Antibody mutations against translation initiation factor IF-1

The binder, an antibody Fv, covered a surface of Oceaniferula translation initiation factor IF-1 made up of a short helical stretch, neighbouring strands and adjoining loops. The surface mixed hydrophobic side chains with charged and polar ones.

Target sequence: MFDPPITTTGTINDTSRKPTYDVTLPNGKIIIGHLPKSQAPLREVLQSGDVVNLELTPYDLEKARIVGVVSSSDVTSDQAPA

Starting binder: VH: QVQLQQSGADLVRPGASVKLSCTASGFSIDRNFMHWVKQRPEQGLEWIGRILPLIDDTKYAPKFQDKATLTADTSSNTAYLQLSSLTSEDTAVYYCGRLPPPDSWGQGTTLTVSS VL: DIVMTQSQKLMSTSVGDRVSITCKASQIISNYVAWYQQKPGQSPKPLIYLASNRHTGVPDRFTGSGSGTDFTLTINNVQSDDLADYFCLQEYNEVFTFGAGTKLELK

The two are predicted to dock like this:
């Protein structure tokens, strides 16, 4: 089976339903990201505007696994939901 | 241009404590998991634990729960590993790392415990 | 604790060969496996994350595969620069564990 995972980055835009998040892909599409068990404490610190690494499954491109934080949000950019 | 710079080699006596440092550049440690790994001479890698600095959330491998203490100072962007009650078994190279991806590792700190 | 077993401690190979290094988890861990390369006196170098994704700068001849409990790092067309120790790491839960490592050397 040669369906390798699709990897990309995304920007957190909604933290209201943690540990799942609305994440905006570079093309502007919004998908659902989830935190794996090893990263559970991030649910206390992720903010709108944070950039995360994502792994998407080949059979469901509407959902992704969050696999790390790339950068912090710029608080002065005010992405709410503060 | 992510980099983790670890403190220099240290030689200590049994029974002492030591605090090893790991300073990050190119990213903020506050919302990243900072991990520590031990490697004894000619041996494999042992995971010690990790910290999420912003909330001071720590996890340790059971072997290290009474040996290691992880702390961090977000204002200096530095993670710390403190080792207590040192013995010859603590002689090793200690690595800090940011995991999971994008992974980055420090250059390692050699600790020698000798009378 | 999740135990990661690398059954071969030492593998002998020749330049140009294809080598497969295996790692078996003591429970199902999905694809939460990373692979590291380490040469003497150096820090571990990340090769593969999430079982099959190459880190930036890792040559295409390194491929990772597996899911569940059985994971493989394959090196195609082995180069002398690939002679090193290789470690798997499980990242499934909050307590990580390394395999014991596999040394790759020339015949």
């Amino acid at each position: 089976m040669f369906d390798p995972p699709i990897t990309t980055t995304g920007t957190i835009n909604d933290t209201s339903r943690k540990p799942t998040y609305d994440v905006t892909l570079p093309n502007g599409k919004i998908i659902i990201g989830h935190l794996p068990k090893s990263q559970a404490p991030l649910r206390e610190v992720l903010q709108s505007g944070d950039v995360v690494n994502l792994e998407l499954t080949p059979y469901d491109l509407e959902k992704a696994r969050i696999v790390g934080v790339v950068s912090s949000s710029d608080v002065t950019s005010d992405q709410a939901p503060a | 241009q992510v980099q983790l710079q670890q403190s220099g080699a240290d030689l200590v006596r049994p029974g002492a404590s030591v605090k090893l440092s790991c300073t990050a550049s190119g990213f903020s440690i506050d919302r990243n998991f900072m991990h520590w790994v031990k490697q004894r001479p000619e041996q494999g890698l042992e995971w010690i634990g990790r910290i999420l600095p912003l909330i001071d959330d720590t996890k340790y491998a059971p072997k290290f729960q009474d040996k290691a203490t992880l702390t961090a100072d977000t204002s200096s962007n530095t993670a710390y590993l403190q080792l207590s009650s040192l013995t010859s078994e603590d002689t090793a190279v200690y690595y800090c790392g940011r995991l999971p991806p994008p992974d980055s590792w420090g250059q390692g700190t050699t600790l020698t415990v000798s009378s | 604790d999740i135990v990661m077993t690398q059954s071969q401690k030492l593998m002998s190979t020749s330049v140009g060969d294809r080598v497969s290094i295996t790692c078996k988890a003591s429970q199902i861990i999905s694809n939460y496996v990373a692979w590291y390369q380490q040469k003497p006196g150096q820090s571990p170098k990340p090769l593969i994350y999430l079982a099959s994704n190459r880190h930036t700068g890792v040559p295409d001849r390194f491929t990772g595969s597996g899911s569940g409990t059985d994971f493989t790092l394959t090196i195609n067309n082995v180069q002398s620069d690939d002679l090193a120790d290789y470690f798997c790491l499980q990242e499934y839960n909050e307590v990580f564990t390394f395999g014991a490592g596999t040394k790759l050397e020339l015949k």

Nothing was measured in the lab; every structure and every effect came from computational prediction. Each design was made from the best one so far, called the template, and compared with it. Binder residues carry the label VH or VL and are numbered sequentially along each chain, not by an antibody scheme. Unlabelled residues belong to the target.

Design 1. VH R31K + VL N53Q was a predicted improvement. VH R31 had lain against V45 and formed a salt bridge with D50. Lysine kept both interactions, reached V69 and added a hydrogen bond to the V45 backbone, perhaps because its compact charged tip fitted more easily. VL Q53 gave up the asparagine's hydrogen bond to E55 and rested on P5. Either mutation could have supplied the gain, and both entered the template.

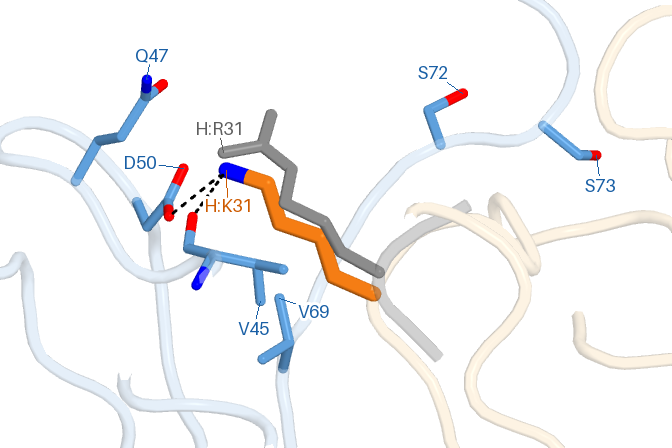
VH R31K near V45, D50 and V69, with the old side chain gray, the new one orange and target residues blue. The close-ups each come from a single predicted structure, whose polar contacts are dashed; the description keeps to bonds found in a majority of the models.

Design 2. With VH F33N + VL N31D + VL Y92L + VL E94K, predicted affinity fell far below the template's. No reliable bound structure emerged, so only the old contacts offered clues. VH F33 had covered Q39, P41 and L42, a patch that small, polar asparagine would cover poorly. VL N31 had hydrogen-bonded to R65, VL Y92 had grazed K37 and S38, and VL E94 had leaned on S38. The blame could not be divided.

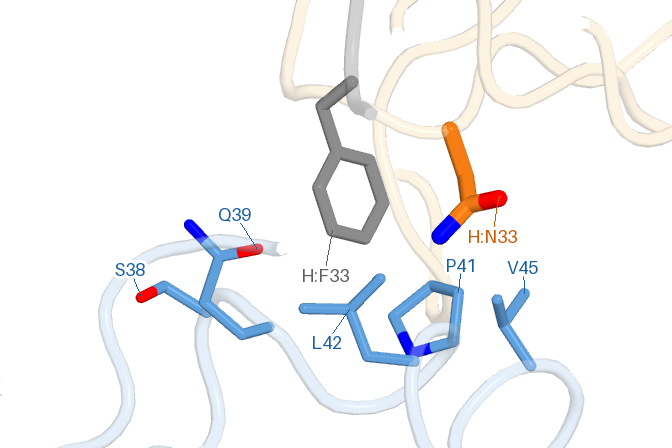
VH F33N beside Q39, P41 and L42.

Design 3. For VH G26N + VH K31L + VH L52W + VL F96L, modelled binding suffered severely, and the binder's placement was uncertain. Leucine could not reproduce the salt bridge from VH K31 to D50, while tryptophan may have been too bulky where VH L52 met P41, L42 and V45. VL F96 had contacted S38, and VH G26 had only brushed S73.

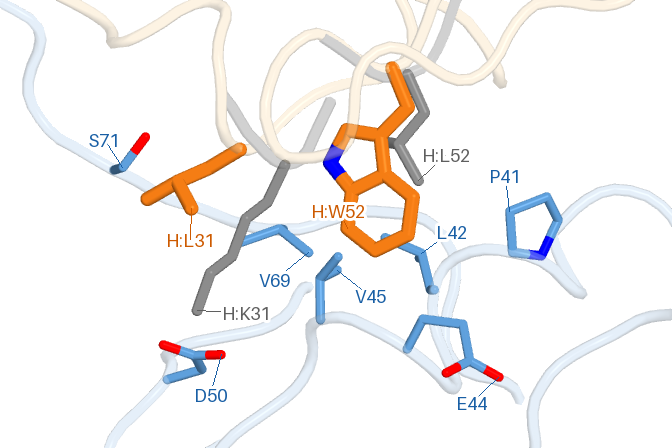
VH L52W and VH K31L, laid onto the earlier design's pose, near P41, L42, V45 and D50.

Design 4. Benchmarked against the template, VH K31R + VH F33E + VH P102F + VL Q53N ranked far lower for predicted binding. It yielded no trustworthy complex. Two mutations simply undid design 1, restoring residues that the starting interface had accommodated. Suspicion therefore fell on the others: VH F33E put a charge where a ring had covered P41 and L42, and VH P102F enlarged a residue that had skimmed the target's N53.

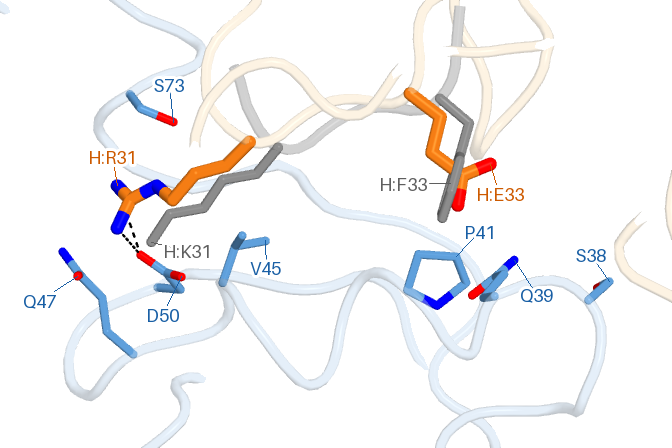
VH K31R and VH F33E near Q39, P41, V45 and D50.

Design 5. Swapped into the template, VH F27P did not appreciably alter predicted binding. The phenylalanine had made only glancing contact with S71 and S73, and proline settled against S73. The large ring apparently contributed little at this edge of the site. The template stayed as it was.

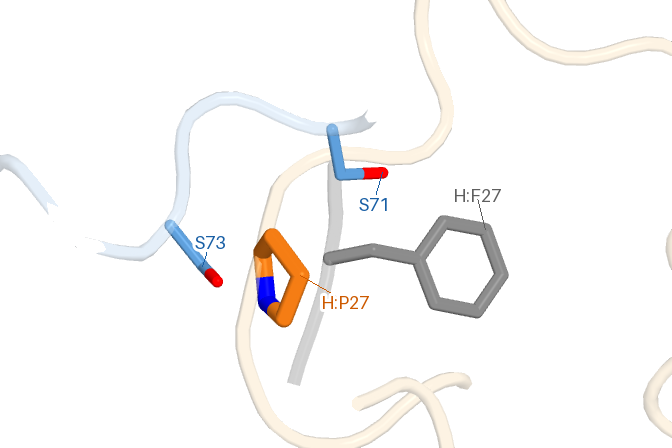
VH F27P beside S71 and S73, with the old binder laid onto the new pose.

Design 6. With VH N32Q, the binder was expected to bind better. Both residues hydrogen-bonded to the V69 backbone, so the contacts alone did not explain the gain. Glutamine carries the same amide on a side chain one carbon longer, which may have allowed a more comfortable geometry. The mutation was carried forward.

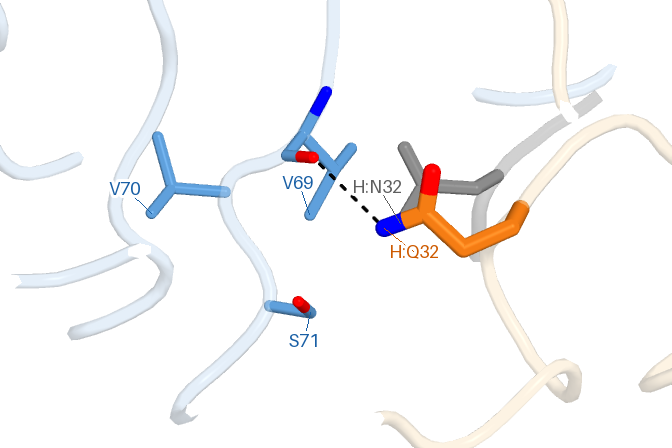
VH N32Q next to V69, V70 and S71.

Design 7. VH P102Q + VL N31W + VL E91D + VL V95P amounted to a computed improvement. VL N31 had hydrogen-bonded to E55 and R65. Tryptophan instead spread across F2, D3, P4 and P5 and hydrogen-bonded to the backbone of F2 and D3. A broad ring suits such proline-rich surface, making it a plausible but unisolated source of the gain. VH Q102 traded contact with D74 for light touches around the target's N53 and V69, VL D91 lost a backbone hydrogen bond to S38, and VL position 95 stayed clear of the target. Elsewhere, VH P101 gained contact with the target's N53 and V67, while VL S30 lost a hydrogen bond to R65. All four mutations joined the template.

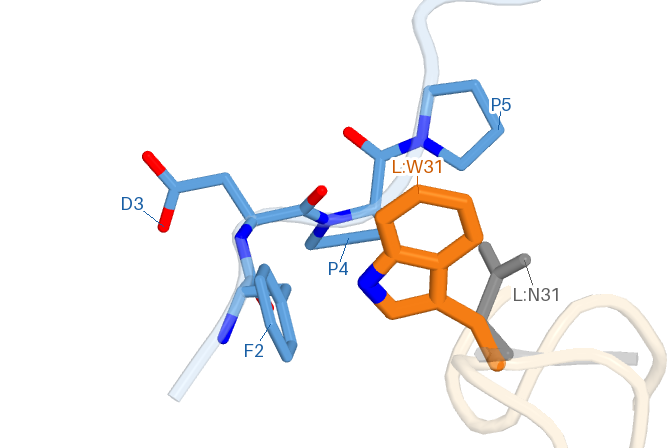
VL N31W beside F2, D3, P4 and P5, with the old binder laid onto the new pose.

Design 8. VH S28I + VH R98T roughly retained the template's predicted affinity. VH S28 had made a backbone hydrogen bond to S71, whereas isoleucine lay against V75 and P81 in the target's tail. VH position 98 had no lasting contact either way. The binder shifted, bringing VH K31 to S72 and parting VH P101 from V67. Gains and losses may have cancelled, and neither mutation was kept.

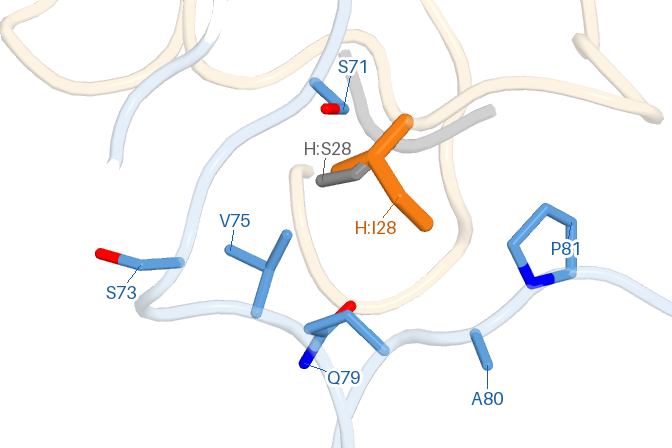
VH S28I near S71, V75 and P81.

Design 9. As for VH F33L + VH L54A + VH P101I + VL Y32L, computed binding suffered badly. VH L33 retained Q39 but lost P41 and L42, VH A54 scarcely reached V45, and VH I101 held V67 but not the target's N53. VL L32 rested on R65, lacking the tyrosine's hydrogen bonds to E55 and R65. New contacts, including a hydrogen bond from VH Q102 to the V69 backbone, did not compensate. Being hydrophobic was apparently not enough without the right shape or polar group.

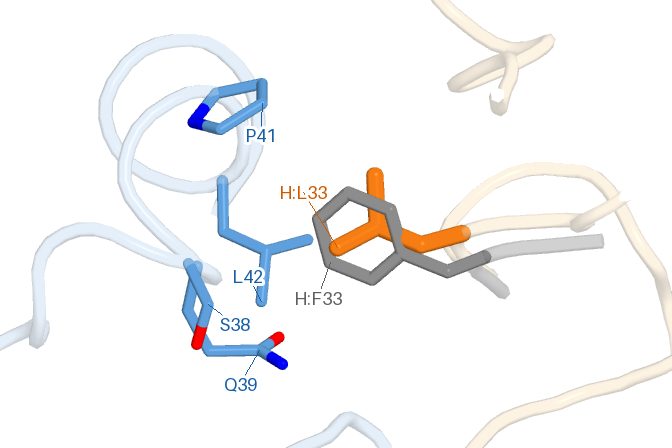
VH F33L near Q39, P41 and L42.

Design 10. Set against the template, VH G26R + VH L54R ranked about equally for predicted binding. VH R26 lost the glycine's faint contact with S73. VH R54 lay against V45 as leucine had, probably using the nonpolar stem of its side chain while the charge stayed in solvent. The template was unchanged.

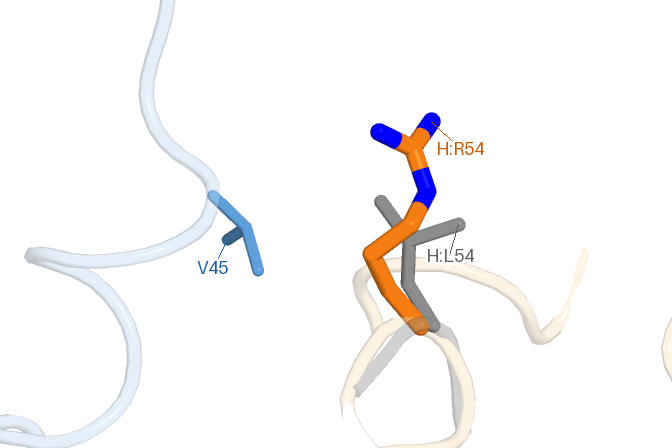
VH L54R beside V45.

Design 11. Introducing VH D57E + VL S52A left modelled binding much the same. Glutamate met P41 just as aspartate had, and alanine dropped the serine's marginal contact with P4. Neither original residue had formed a hydrogen bond or salt bridge with the target, which may explain the tolerance. These mutations were not adopted.

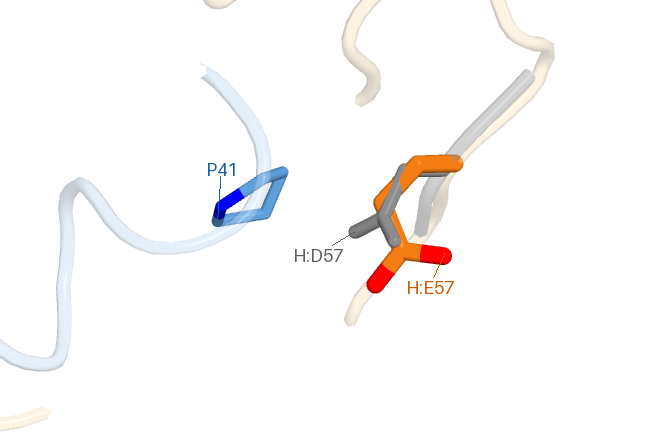
VH D57E beside P41.

Design 12. With VH K31R + VH F33L + VH I55L + VH Q102A, the binder was expected to bind far worse. Its position could not be modelled with confidence. VH K31, which by now also hydrogen-bonded to Q47, was replaced along with VH F33 and VH I55, the latter a neighbour of P41, E44 and V45. VH Q102 had been only loosely engaged. Even conservative changes may have added up when several fell around the same helix.

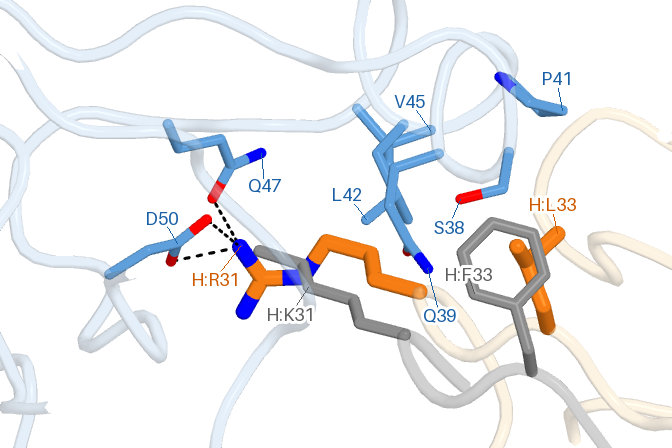
VH K31R and VH F33L near P41, L42, V45 and D50.

Design 13. VH P101T was a large predicted setback. Proline had nestled against the target's N53 and V67, and threonine kept only N53. New hydrogen bonds from VL W31 to E55 and from VL Q53 to the P5 backbone did not rescue it. Since design 8 had lost the V67 contact at little cost, proline's role in stiffening the third VH binding loop may also have mattered.

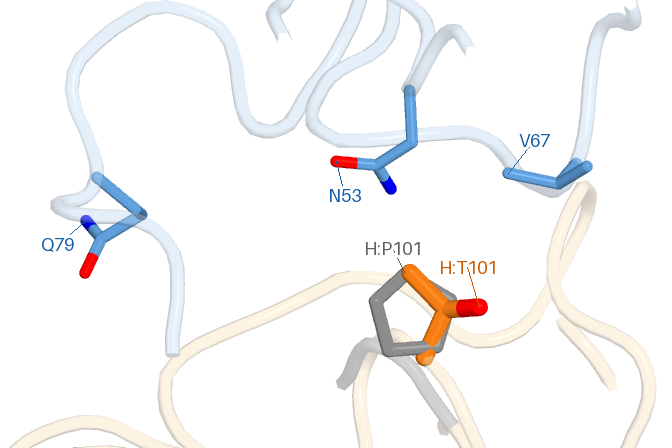
VH P101T near the target's N53 and V67.

Design 14. For VH S28G + VH F33Y + VL Y32L + VL E94D, predicted affinity dropped sharply from the template's. VH Y33 still covered P41 and L42 but lost Q39. The other three new residues made no stable contact, forfeiting the hydrogen bonds from VH S28 to S71 and from VL Y32 to E55 and R65, plus a slight touch of VL E94 on S38. The added hydroxyl at VH 33 could not be judged separately from those losses.

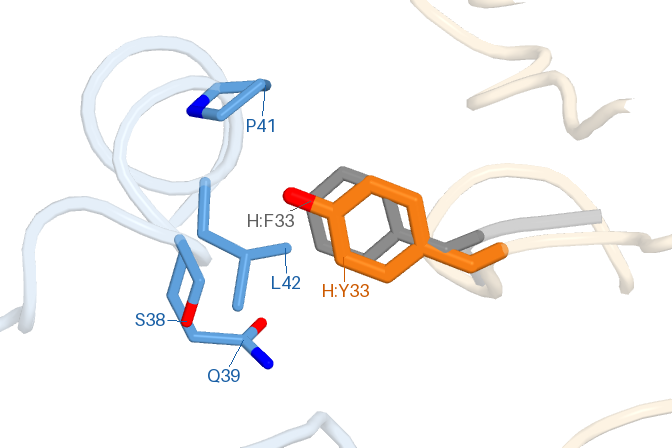
VH F33Y near Q39, P41 and L42.

Design 15. With VH K31N, modelled binding suffered greatly. Asparagine still touched V45 and V69, but the salt bridge to D50 disappeared, as did the hydrogen bonds to Q47 and the V45 backbone. This single mutation suggested that the position needed reach and positive charge, which lysine and the original arginine both offered.

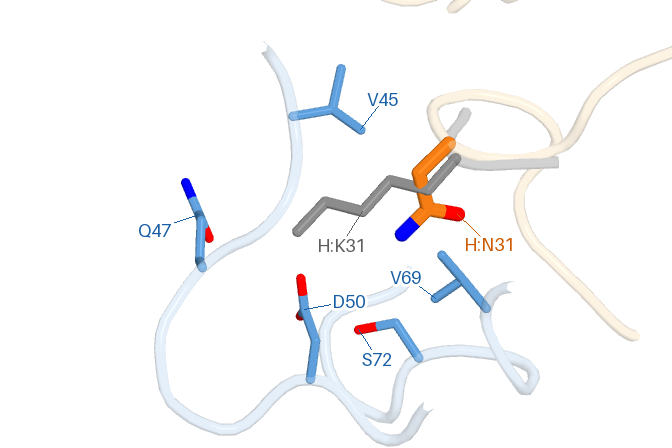
VH K31N near V45, Q47, D50 and V69.

Design 16. Compared with the template, VH Q32L + VH P101S ranked far lower for predicted binding. VH L32 lay against V69 but had no amide with which to hydrogen-bond to its backbone. VH S101 lost hold of the target's N53 and V67. Given design 13, removing the proline might have been enough to cause the fall, so the leucine's share remained unknown.

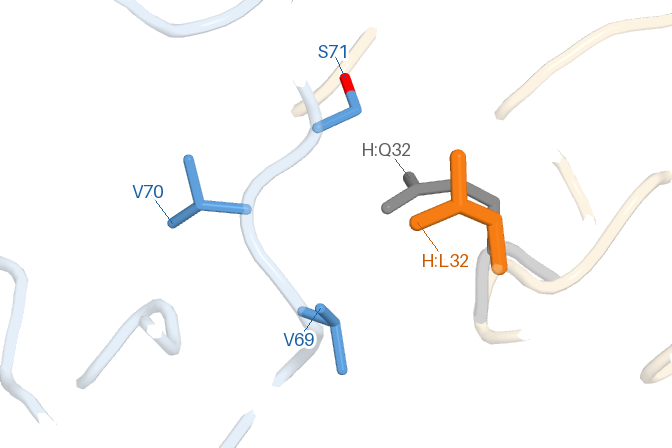
VH Q32L next to V69, V70 and S71.

The best binder overall was design 7, which carried VH R31K + VH N32Q + VH P102Q + VL N31W + VL N53Q + VL E91D + VL V95P. Its interface was modelled with confidence, and its predicted binding was far better than that of the starting binder.

Final binder: VH: QVQLQQSGADLVRPGASVKLSCTASGFSIDKQFMHWVKQRPEQGLEWIGRILPLIDDTKYAPKFQDKATLTADTSSNTAYLQLSSLTSEDTAVYYCGRLPPQDSWGQGTTLTVSS VL: DIVMTQSQKLMSTSVGDRVSITCKASQIISWYVAWYQQKPGQSPKPLIYLASQRHTGVPDRFTGSGSGTDFTLTINNVQSDDLADYFCLQDYNEPFTFGAGTKLELK

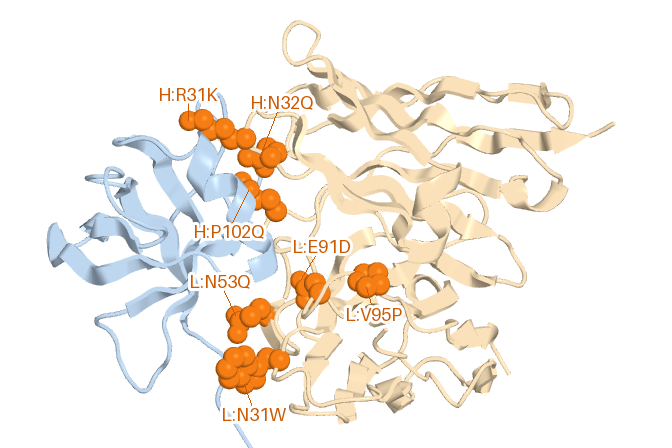
The whole final complex, with the target pale blue, the binder pale orange and side chains that differ from the start as orange spheres.

The predictions favored three features most directly, each supported by a single mutation: a long, positive side chain at VH 31, preferably lysine, to reach D50; glutamine at VH 32 facing the V69 backbone; and proline at VH 101 against the target's N53 and V67. On evidence from combined mutations, they also favored phenylalanine at VH 33 over Q39, P41 and L42, tryptophan at VL 31 along F2 to P5, and tyrosine at VL 32 to hydrogen-bond with E55 and R65. Medium-sized hydrophobic residues at VH 52 and VH 55 completed the cover of the helix.

VH 26, 27, 54 and 57 and VL 52 accepted the substitutions described with little predicted effect. The changes to avoid were a short or uncharged residue at VH 31 and any loss of the VH 101 proline. Every design that replaced VH F33 or VL Y32 also fared much worse, though always alongside other mutations, so the predictions favored leaving both rings in place.